Our target is the small ribosomal subunit protein uS8 from Aquifex pyrophilus: MSAVDPIADMFSAIKNAIMRRDAFLYVPSSKMKERILEVLKREGFIQDWEALKGEKYEEEFKKMKELAEKSPNPKMRRYLQQLIDYNKGTQYPLKIYLKYLDPKKRRSALTNIVRVSKGGRRVYAGVRTMPYVKRGLGIAIVSTDAGVMTDHEARKLRKGGEVIAFVW

Our starting binder is a nanobody, numbered sequentially along its chain: QVQLQESGGGLVQPGGSLRLSCAASGFTISSYWMSWVRQAPGEGREWVSSISAGSGRTYYADSVKGRFTIARDNVKNTLYLLMDSLKSDDTAVYYCARESIRGGGVLDSWGQGTQVTVSS

The two are predicted to dock like this:
Amino acid sequence: MSAVDPIADMFSAIKNAIMRRDAFLYVPSSKMKERILEVLKREGFIQDWEALKGEKYEEEFKKMKELAEKSPNPKMRRYLQQLIDYNKGTQYPLKIYLKYLDPKKRRSALTNIVRVSKGGRRVYAGVRTMPYVKRGLGIAIVSTDAGVMTDHEARKLRKGGEVIAFVW
Amino acid sequence: QVQLQESGGGLVQPGGSLRLSCAASGFTISSYWMSWVRQAPGEGREWVSSISAGSGRTYYADSVKGRFTIARDNVKNTLYLLMDSLKSDDTAVYYCARESIRGGGVLDSWGQGTQVTVSS
């Protein structure tokens, strides 16, 4: 019934991958996703991300194909299928590297990420109404006329915008 | 060439305080996750604290939370570990380490370590 929300889908995929203690995940590309991921990386909620284009895609596909052929674990086959599905037309995969605070991946740097503004209900905040997430321990991701940034960065620039997500 | 040099260790009584320093060269310290890791005699390495690239979010192992503070001085390109209320269990060699950007927490550069000894 409702329109597809690719941003919410990415957030769900990230949360699910963290619950599984995965080292990384793939999502299909969009420029808005890349801008959001850059904020998450800068704020220390994820380790890194990269766009898998051209040679980077070919290297990743080859590596994953070898792993999928050698492993009875269906996860590697799902990864391989995602690489195929997300590399069609102008679309390419984004690889998101998750951040855990300890070697056994018991503690994620990201506790939660919640979609706020949606296609059917947009949420805007001005400089004075910009929310604080978890009493300032988290962030809001805000789309402004100067770019996608945190609530803190938006306040420094004295800009309001669309509230995309809360992250802690 | 990436280099990390720890200093500030020493002998201290229980309840005492120390400040460890880690001078970094060959890279910008605020561009990487930085960690303190310690190793007691006969034990494996234990993660102590981390500070995130960019924003400087800080994280602590439960064993040191409330007693230790990780800090970064971007002008001096130096990482600190402020240790208060030291206990005998804190006796270890303390290492400053840089995290690999894509290694999932893999530490790709280490200092030589500085000894902290807590005894009466």

Nothing here has been measured; every structure and every effect on binding is a model's prediction.

We begin with S to T at position 55 and R to Y at position 102. Should both be adopted, the target is predicted to be held more weakly. S55, in the binder's CDR2, rests against target E43, while R102, in CDR3, forms salt bridges with target D48 and E50. Tyrosine cannot supply that charge, but the variant has no reliable pose, and either mutation could be responsible. We keep the starting design.

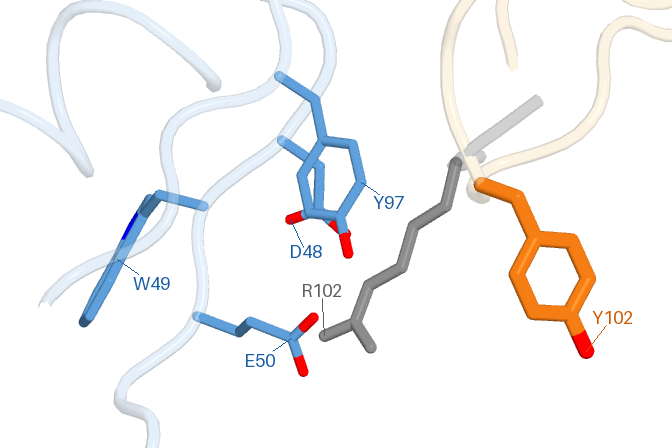
R to Y at position 102, overlaid on the earlier pose, with the old side chain gray, the new one orange, and target D48, W49, E50 and Y97 blue. Each close-up shows one of several predicted models, with close polar atoms joined by dashes; the text counts only contacts that most of the models share.

Carrying S to E at position 55, the binder is impaired in predicted binding. Its placement is uncertain, but a glutamate where serine touched target E43 would plausibly bring two negative charges together.

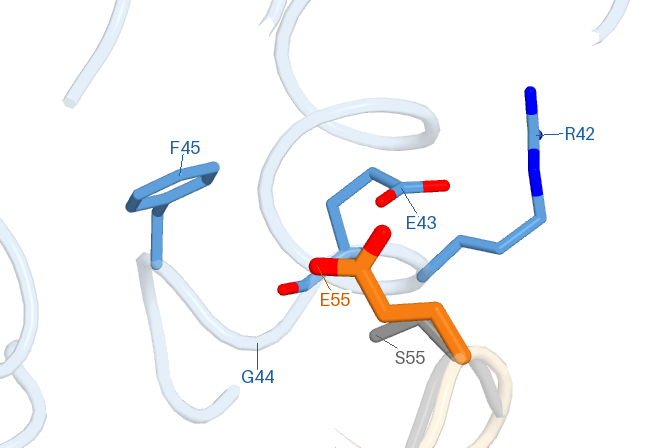
S to E at position 55, overlaid on the earlier pose beside target R42, E43, G44 and F45.

For this binder, L to Y at position 107 helps predicted binding. The CDR3 leucine has no consistent contact with the target. Tyrosine just grazes target L101, and the binder's framework W47 gains packing against target D102. The larger ring may help seat this edge of the interface. This becomes the best design so far.

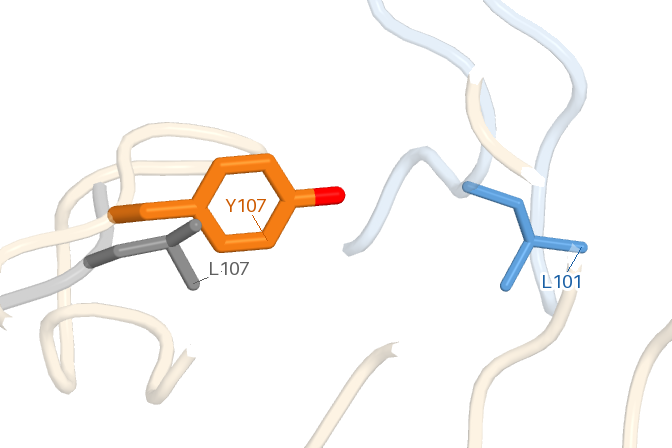
L to Y at position 107, with target L101.

Next we evaluate E to N at position 99. This binder is predicted to bind far more weakly than the best design so far. The CDR3 glutamate makes a salt bridge with target K99, and neutral asparagine presumably gives that up with nothing in return. No dependable pose emerges.

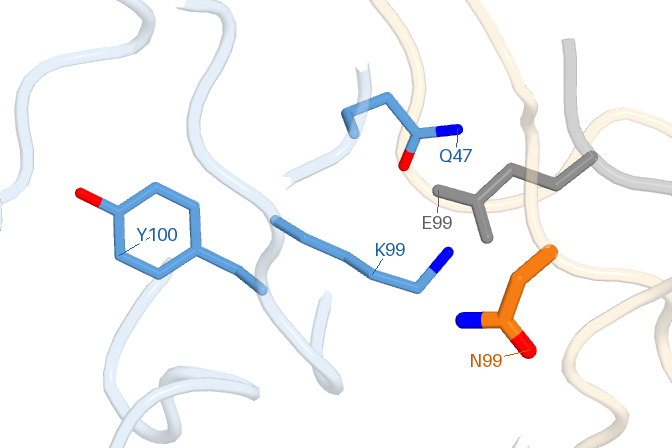
E to N at position 99, with target Q47, K99 and Y100.

What do W to F at position 33 and I to P at position 101 do to predicted binding? They reduce it sharply, leaving the pose unresolved. W33, in the binder's CDR1, lies against target G44, K99 and L101, a patch that a smaller ring may cover less well. Binder I101 hydrogen-bonds through its backbone to target Q47 and touches target D48. This round cannot separate the two effects.

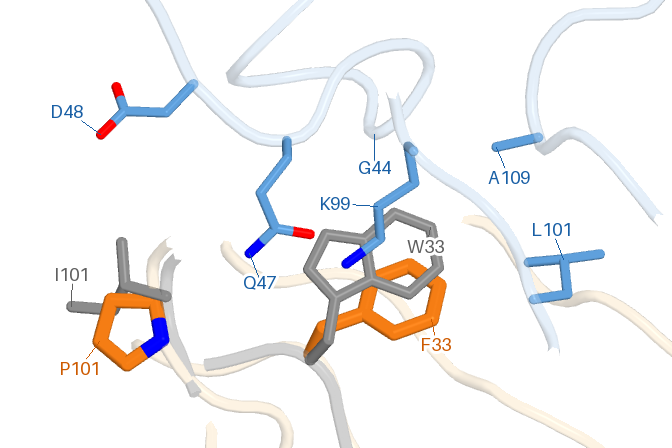
W to F at position 33 and I to P at position 101, with target G44, Q47, D48, K99, L101 and A109.

Now take Y to L at position 59 with E to D at position 99. Judged against the best design so far, the modelled hold is far looser, with no clear pose. Binder Y59 hydrogen-bonds to the backbone of target G44 and lies against target L101 and A109. Leucine has neither its ring nor its hydroxyl, while aspartate keeps the charge at 99 but has less reach toward target K99. Either could matter.

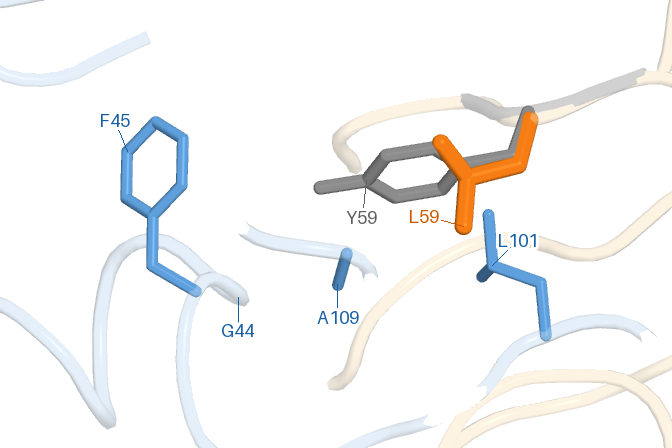
Y to L at position 59, overlaid on the earlier pose beside target G44, F45, L101 and A109.

Should G to S at position 104 be adopted, the target is expected to be held much more weakly. This CDR3 glycine only brushes target Q47 and L98. The serine variant cannot be placed reliably, and those light contacts do not explain so large a loss.

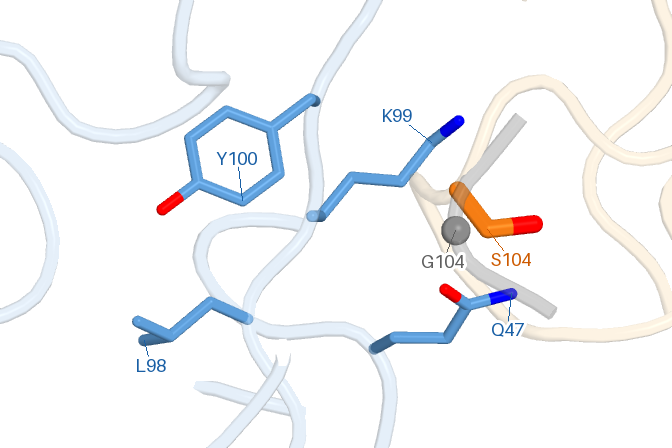
G to S at position 104, overlaid on the earlier pose beside target Q47, L98, K99 and Y100.

Carrying E to L at position 99, the binder is severely impaired in computed binding, and its pose is uncertain. Like asparagine, leucine cannot form the salt bridge to target K99, which the loop in its present form seems to depend on.

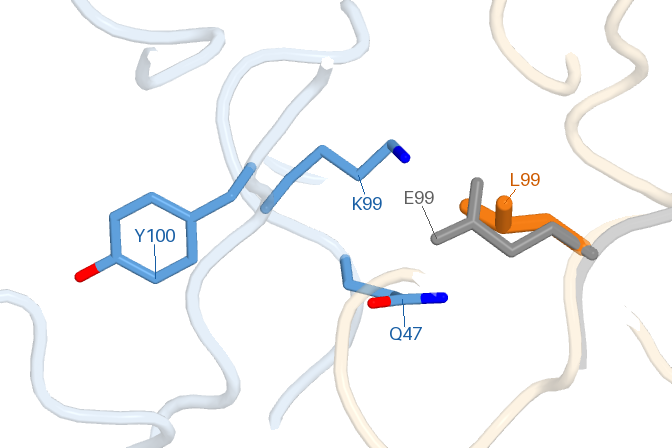
E to L at position 99, with target Q47, K99 and Y100.

For this binder, R to S at position 102 greatly hinders predicted binding. The arginine pairs with target D48 and E50 and leans on target Y97. We get no trustworthy pose with serine, which is probably too short, as well as lacking the charge, to serve that acidic patch.

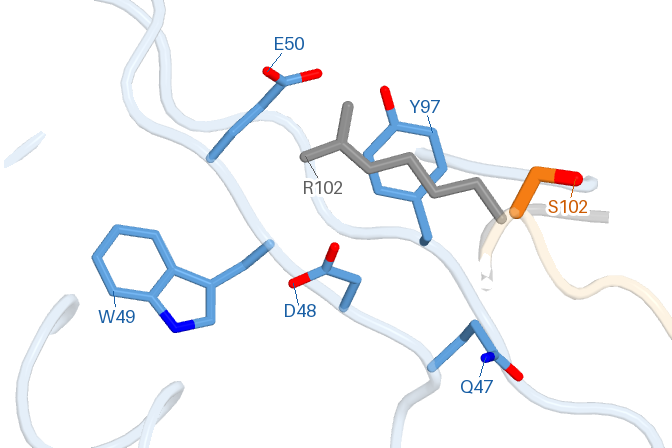
R to S at position 102, with target Q47, D48, W49, E50 and Y97.

We then evaluate W to F at position 33 with E to L at position 99. This binder is modelled to bind far more weakly than the best design so far, and finds no settled position. Both original residues contact target K99, so the pair may cost packing and charge pairing around the same lysine.

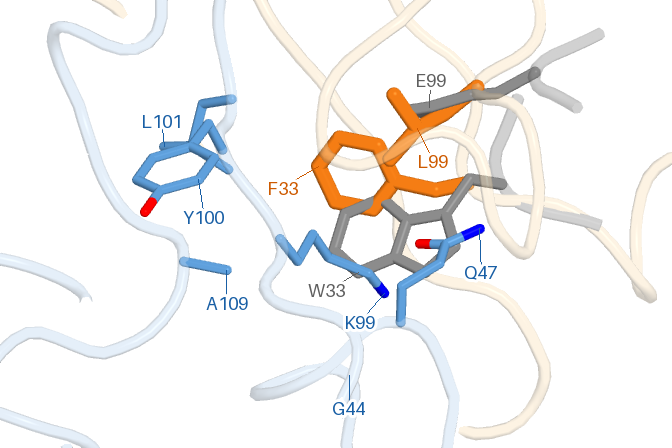
W to F at position 33 and E to L at position 99, with target G44, K99, L101 and A109 among the residues drawn.

What do E to L at position 99 and G to S at position 104 do together to predicted binding? They improve it greatly, although each alone is very harmful. The salt bridge goes, and binder L99 only skims target K99, Y100 and L101. But binder S104 now hydrogen-bonds to the backbone of target L98 and Y100.

The rest of the interface adjusts too. Binder W33 gains packing on target A109, binder Y59 bonds to that residue's backbone, and binder R57 meets target L137. Meanwhile, binder W47 lets go of target D102, and binder S55 of target R42. One reading is that glutamate holds the loop in an arrangement that cannot accommodate serine, and releasing it pays only when serine provides a new anchor. We carry both mutations forward.

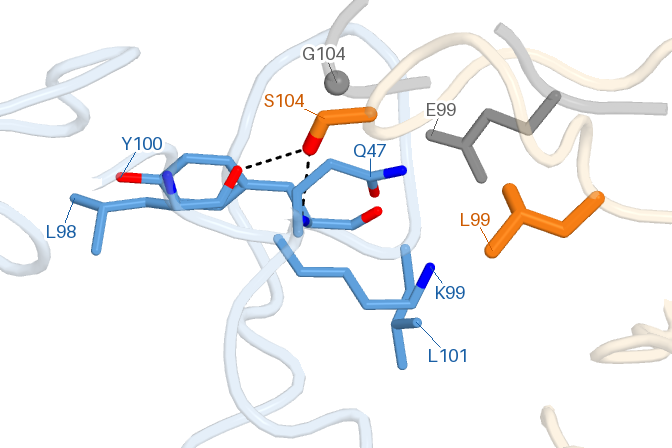
E to L at position 99 and G to S at position 104, with target Q47, L98, K99, Y100 and L101.

This round pairs S to Y at position 50 with L to H at position 99. Judged against the best design so far, the predicted hold is much looser, with no credible pose. Both original residues lightly touch target L101. A bulky tyrosine might crowd that leucine, or a polar histidine might suit it poorly; we cannot tell which.

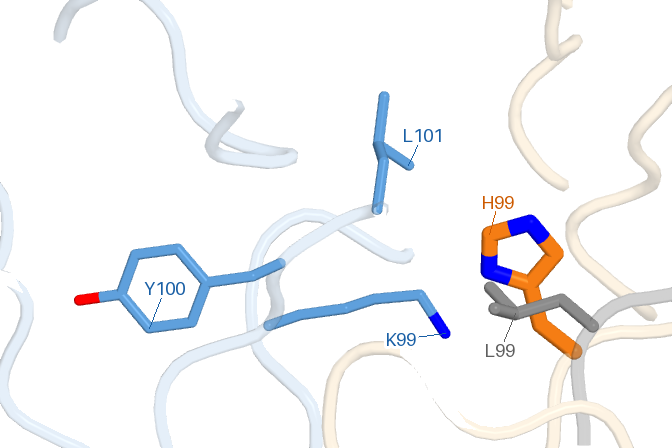
L to H at position 99, with target K99, Y100 and L101.

Should W to D at position 33 and Y to L at position 107 be adopted, the target is predicted to be held far more weakly. Aspartate gains a salt bridge to target K99 but loses tryptophan's packing against target G44, L101 and A109. Binder Y107 by now hydrogen-bonds to the backbone of target L101, whereas leucine rests on target P103. The pose shifts, and the new contacts apparently cannot make up for those lost.

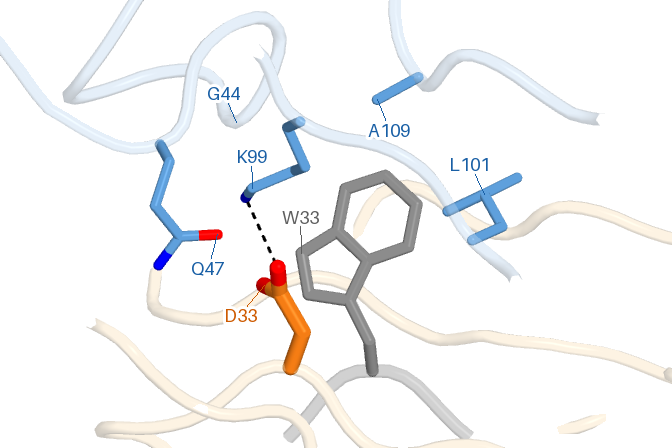
W to D at position 33, with target G44, Q47, K99, L101 and A109.

Carrying S to I at position 104, the binder is heavily impaired in modelled binding and cannot be positioned with confidence. Isoleucine has no hydroxyl to offer the backbone of target L98 and Y100, and its branched side chain may not fit so close to it.

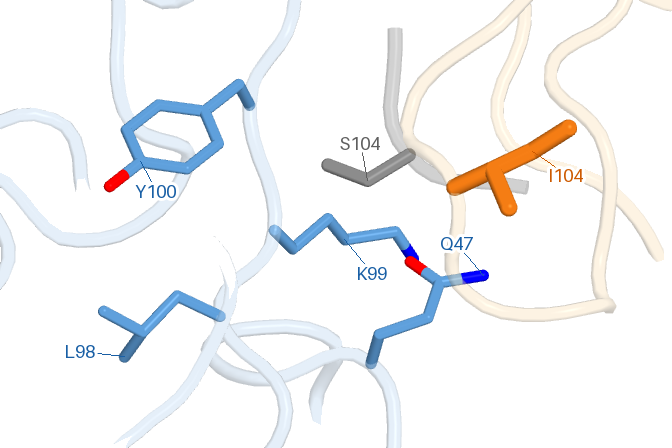
S to I at position 104, with target Q47, L98, K99 and Y100.

For this binder, I to P at position 101 helps predicted binding. The backbone hydrogen bond to target Q47 survives, while binder R57 loses its salt bridge to target E43, so the contacts do not explain the gain. Perhaps proline stiffens CDR3 in a useful shape. Its earlier appearance came with a second mutation and a different loop sequence. We keep the proline.

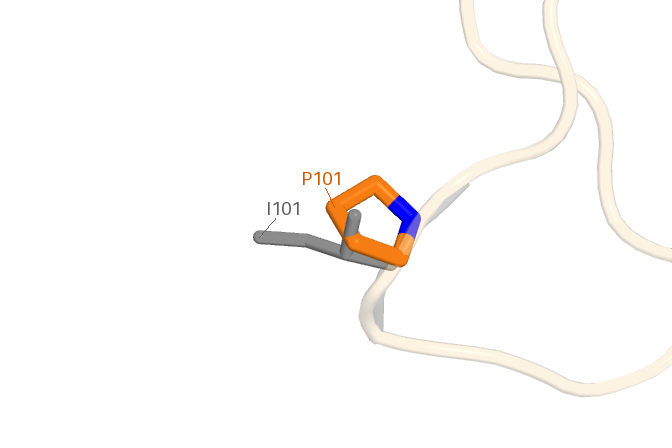
I to P at position 101, with no target residue close enough to be drawn.

Now we evaluate R to F at position 57. This binder is expected to bind far more weakly than the best design so far. The CDR2 arginine hydrogen-bonds to the backbone of target E43 and lies along target F45 and L137. The new pose is unreliable, but a rigid phenyl ring cannot make that bond and may pack less adaptably.

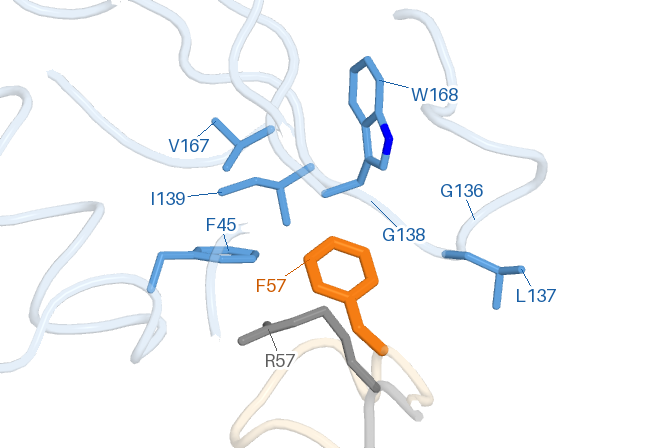
R to F at position 57, with target F45, L137 and their neighbors.

What do R to G at position 57 and Y to V at position 107 do to computed binding? They reduce it greatly, and no convincing pose remains. Glycine removes the side chain that reaches target E43, F45 and L137. Valine lacks the ring and hydroxyl of a tyrosine that both touches target L101 and bonds to its backbone. Both losses may contribute.

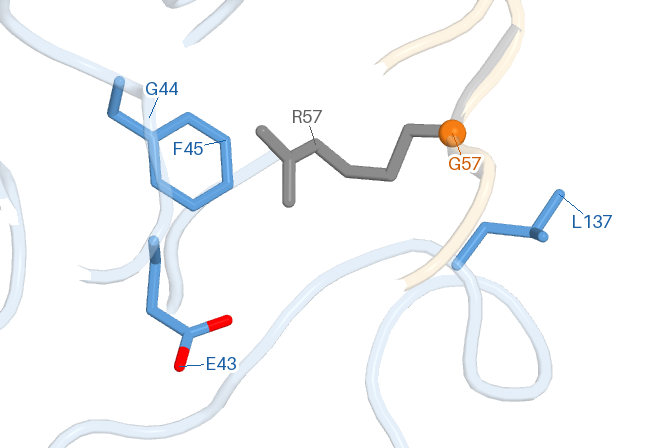
R to G at position 57, overlaid on the earlier pose beside target E43, G44, F45 and L137.

Consider S to D at position 104. Judged against the best design so far, the predicted hold is far looser. Aspartate loses serine's bonds to target L98 and Y100 and only brushes target Y100, D102 and P103. Binder G103 gains a backbone bond to target Y100, and binder R57 regains its salt bridge to target E43, but these do not compensate. The site seems to prefer a small, neutral hydrogen-bond donor.

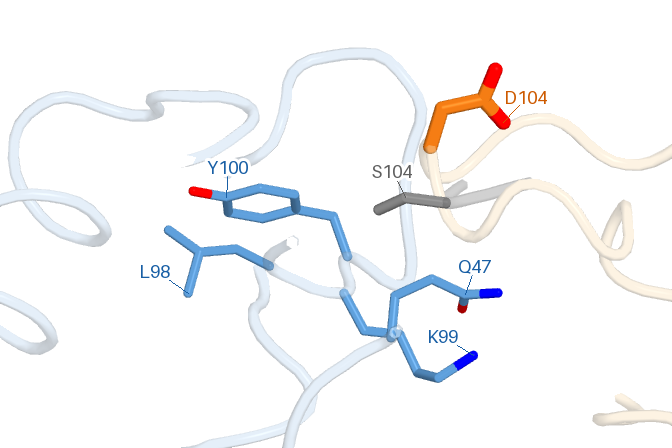
S to D at position 104, with target Q47, L98, K99 and Y100.

The best design overall therefore carries E to L at position 99, I to P at position 101, G to S at position 104 and L to Y at position 107. Its interface is modelled with confidence, and it is predicted to bind far better than the start.

Here is its sequence: QVQLQESGGGLVQPGGSLRLSCAASGFTISSYWMSWVRQAPGEGREWVSSISAGSGRTYYADSVKGRFTIARDNVKNTLYLLMDSLKSDDTAVYYCARLSPRGSGVYDSWGQGTQVTVSS

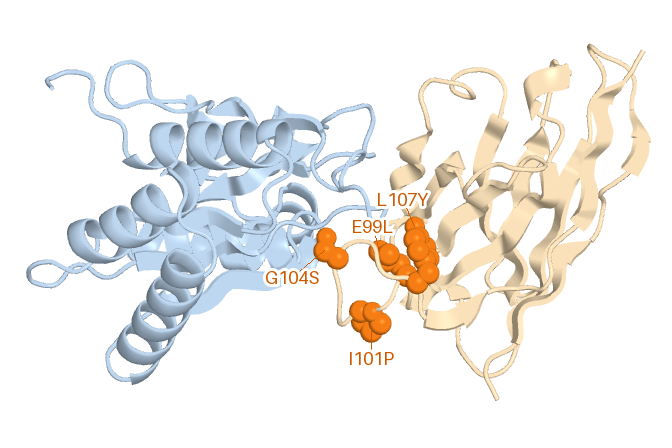
The whole final complex, with the target pale blue, the binder pale orange, and side chains that differ from the start as orange spheres.

So what does this target want? The predictions favor aromatic side chains around target L101, supplied by binder W33, W47, Y59 and Y107. They also favor hydrogen bonds to the target's backbone: binder R57 to target E43, binder Y59 to target A109, binder S104 to target L98 and Y100, binder G105 to target Y100, and binder Y107 to target L101.

In the binder's CDR3, they favor leucine at 99 and serine at 104 as a pair and, with those in place, proline at 101, whose backbone bonds to target Q47. Arginine is worth keeping at 102, although it is varied only before that pair arrives and is not among the main final contacts.

They argue against taking half of the pair, putting bulk or negative charge at 104, placing an acid at 55 beside target E43, or replacing the long, hydrogen-bonding arginine at 57. Shrinking W33 or Y59 also looks unfavorable, though that evidence comes only from double mutations.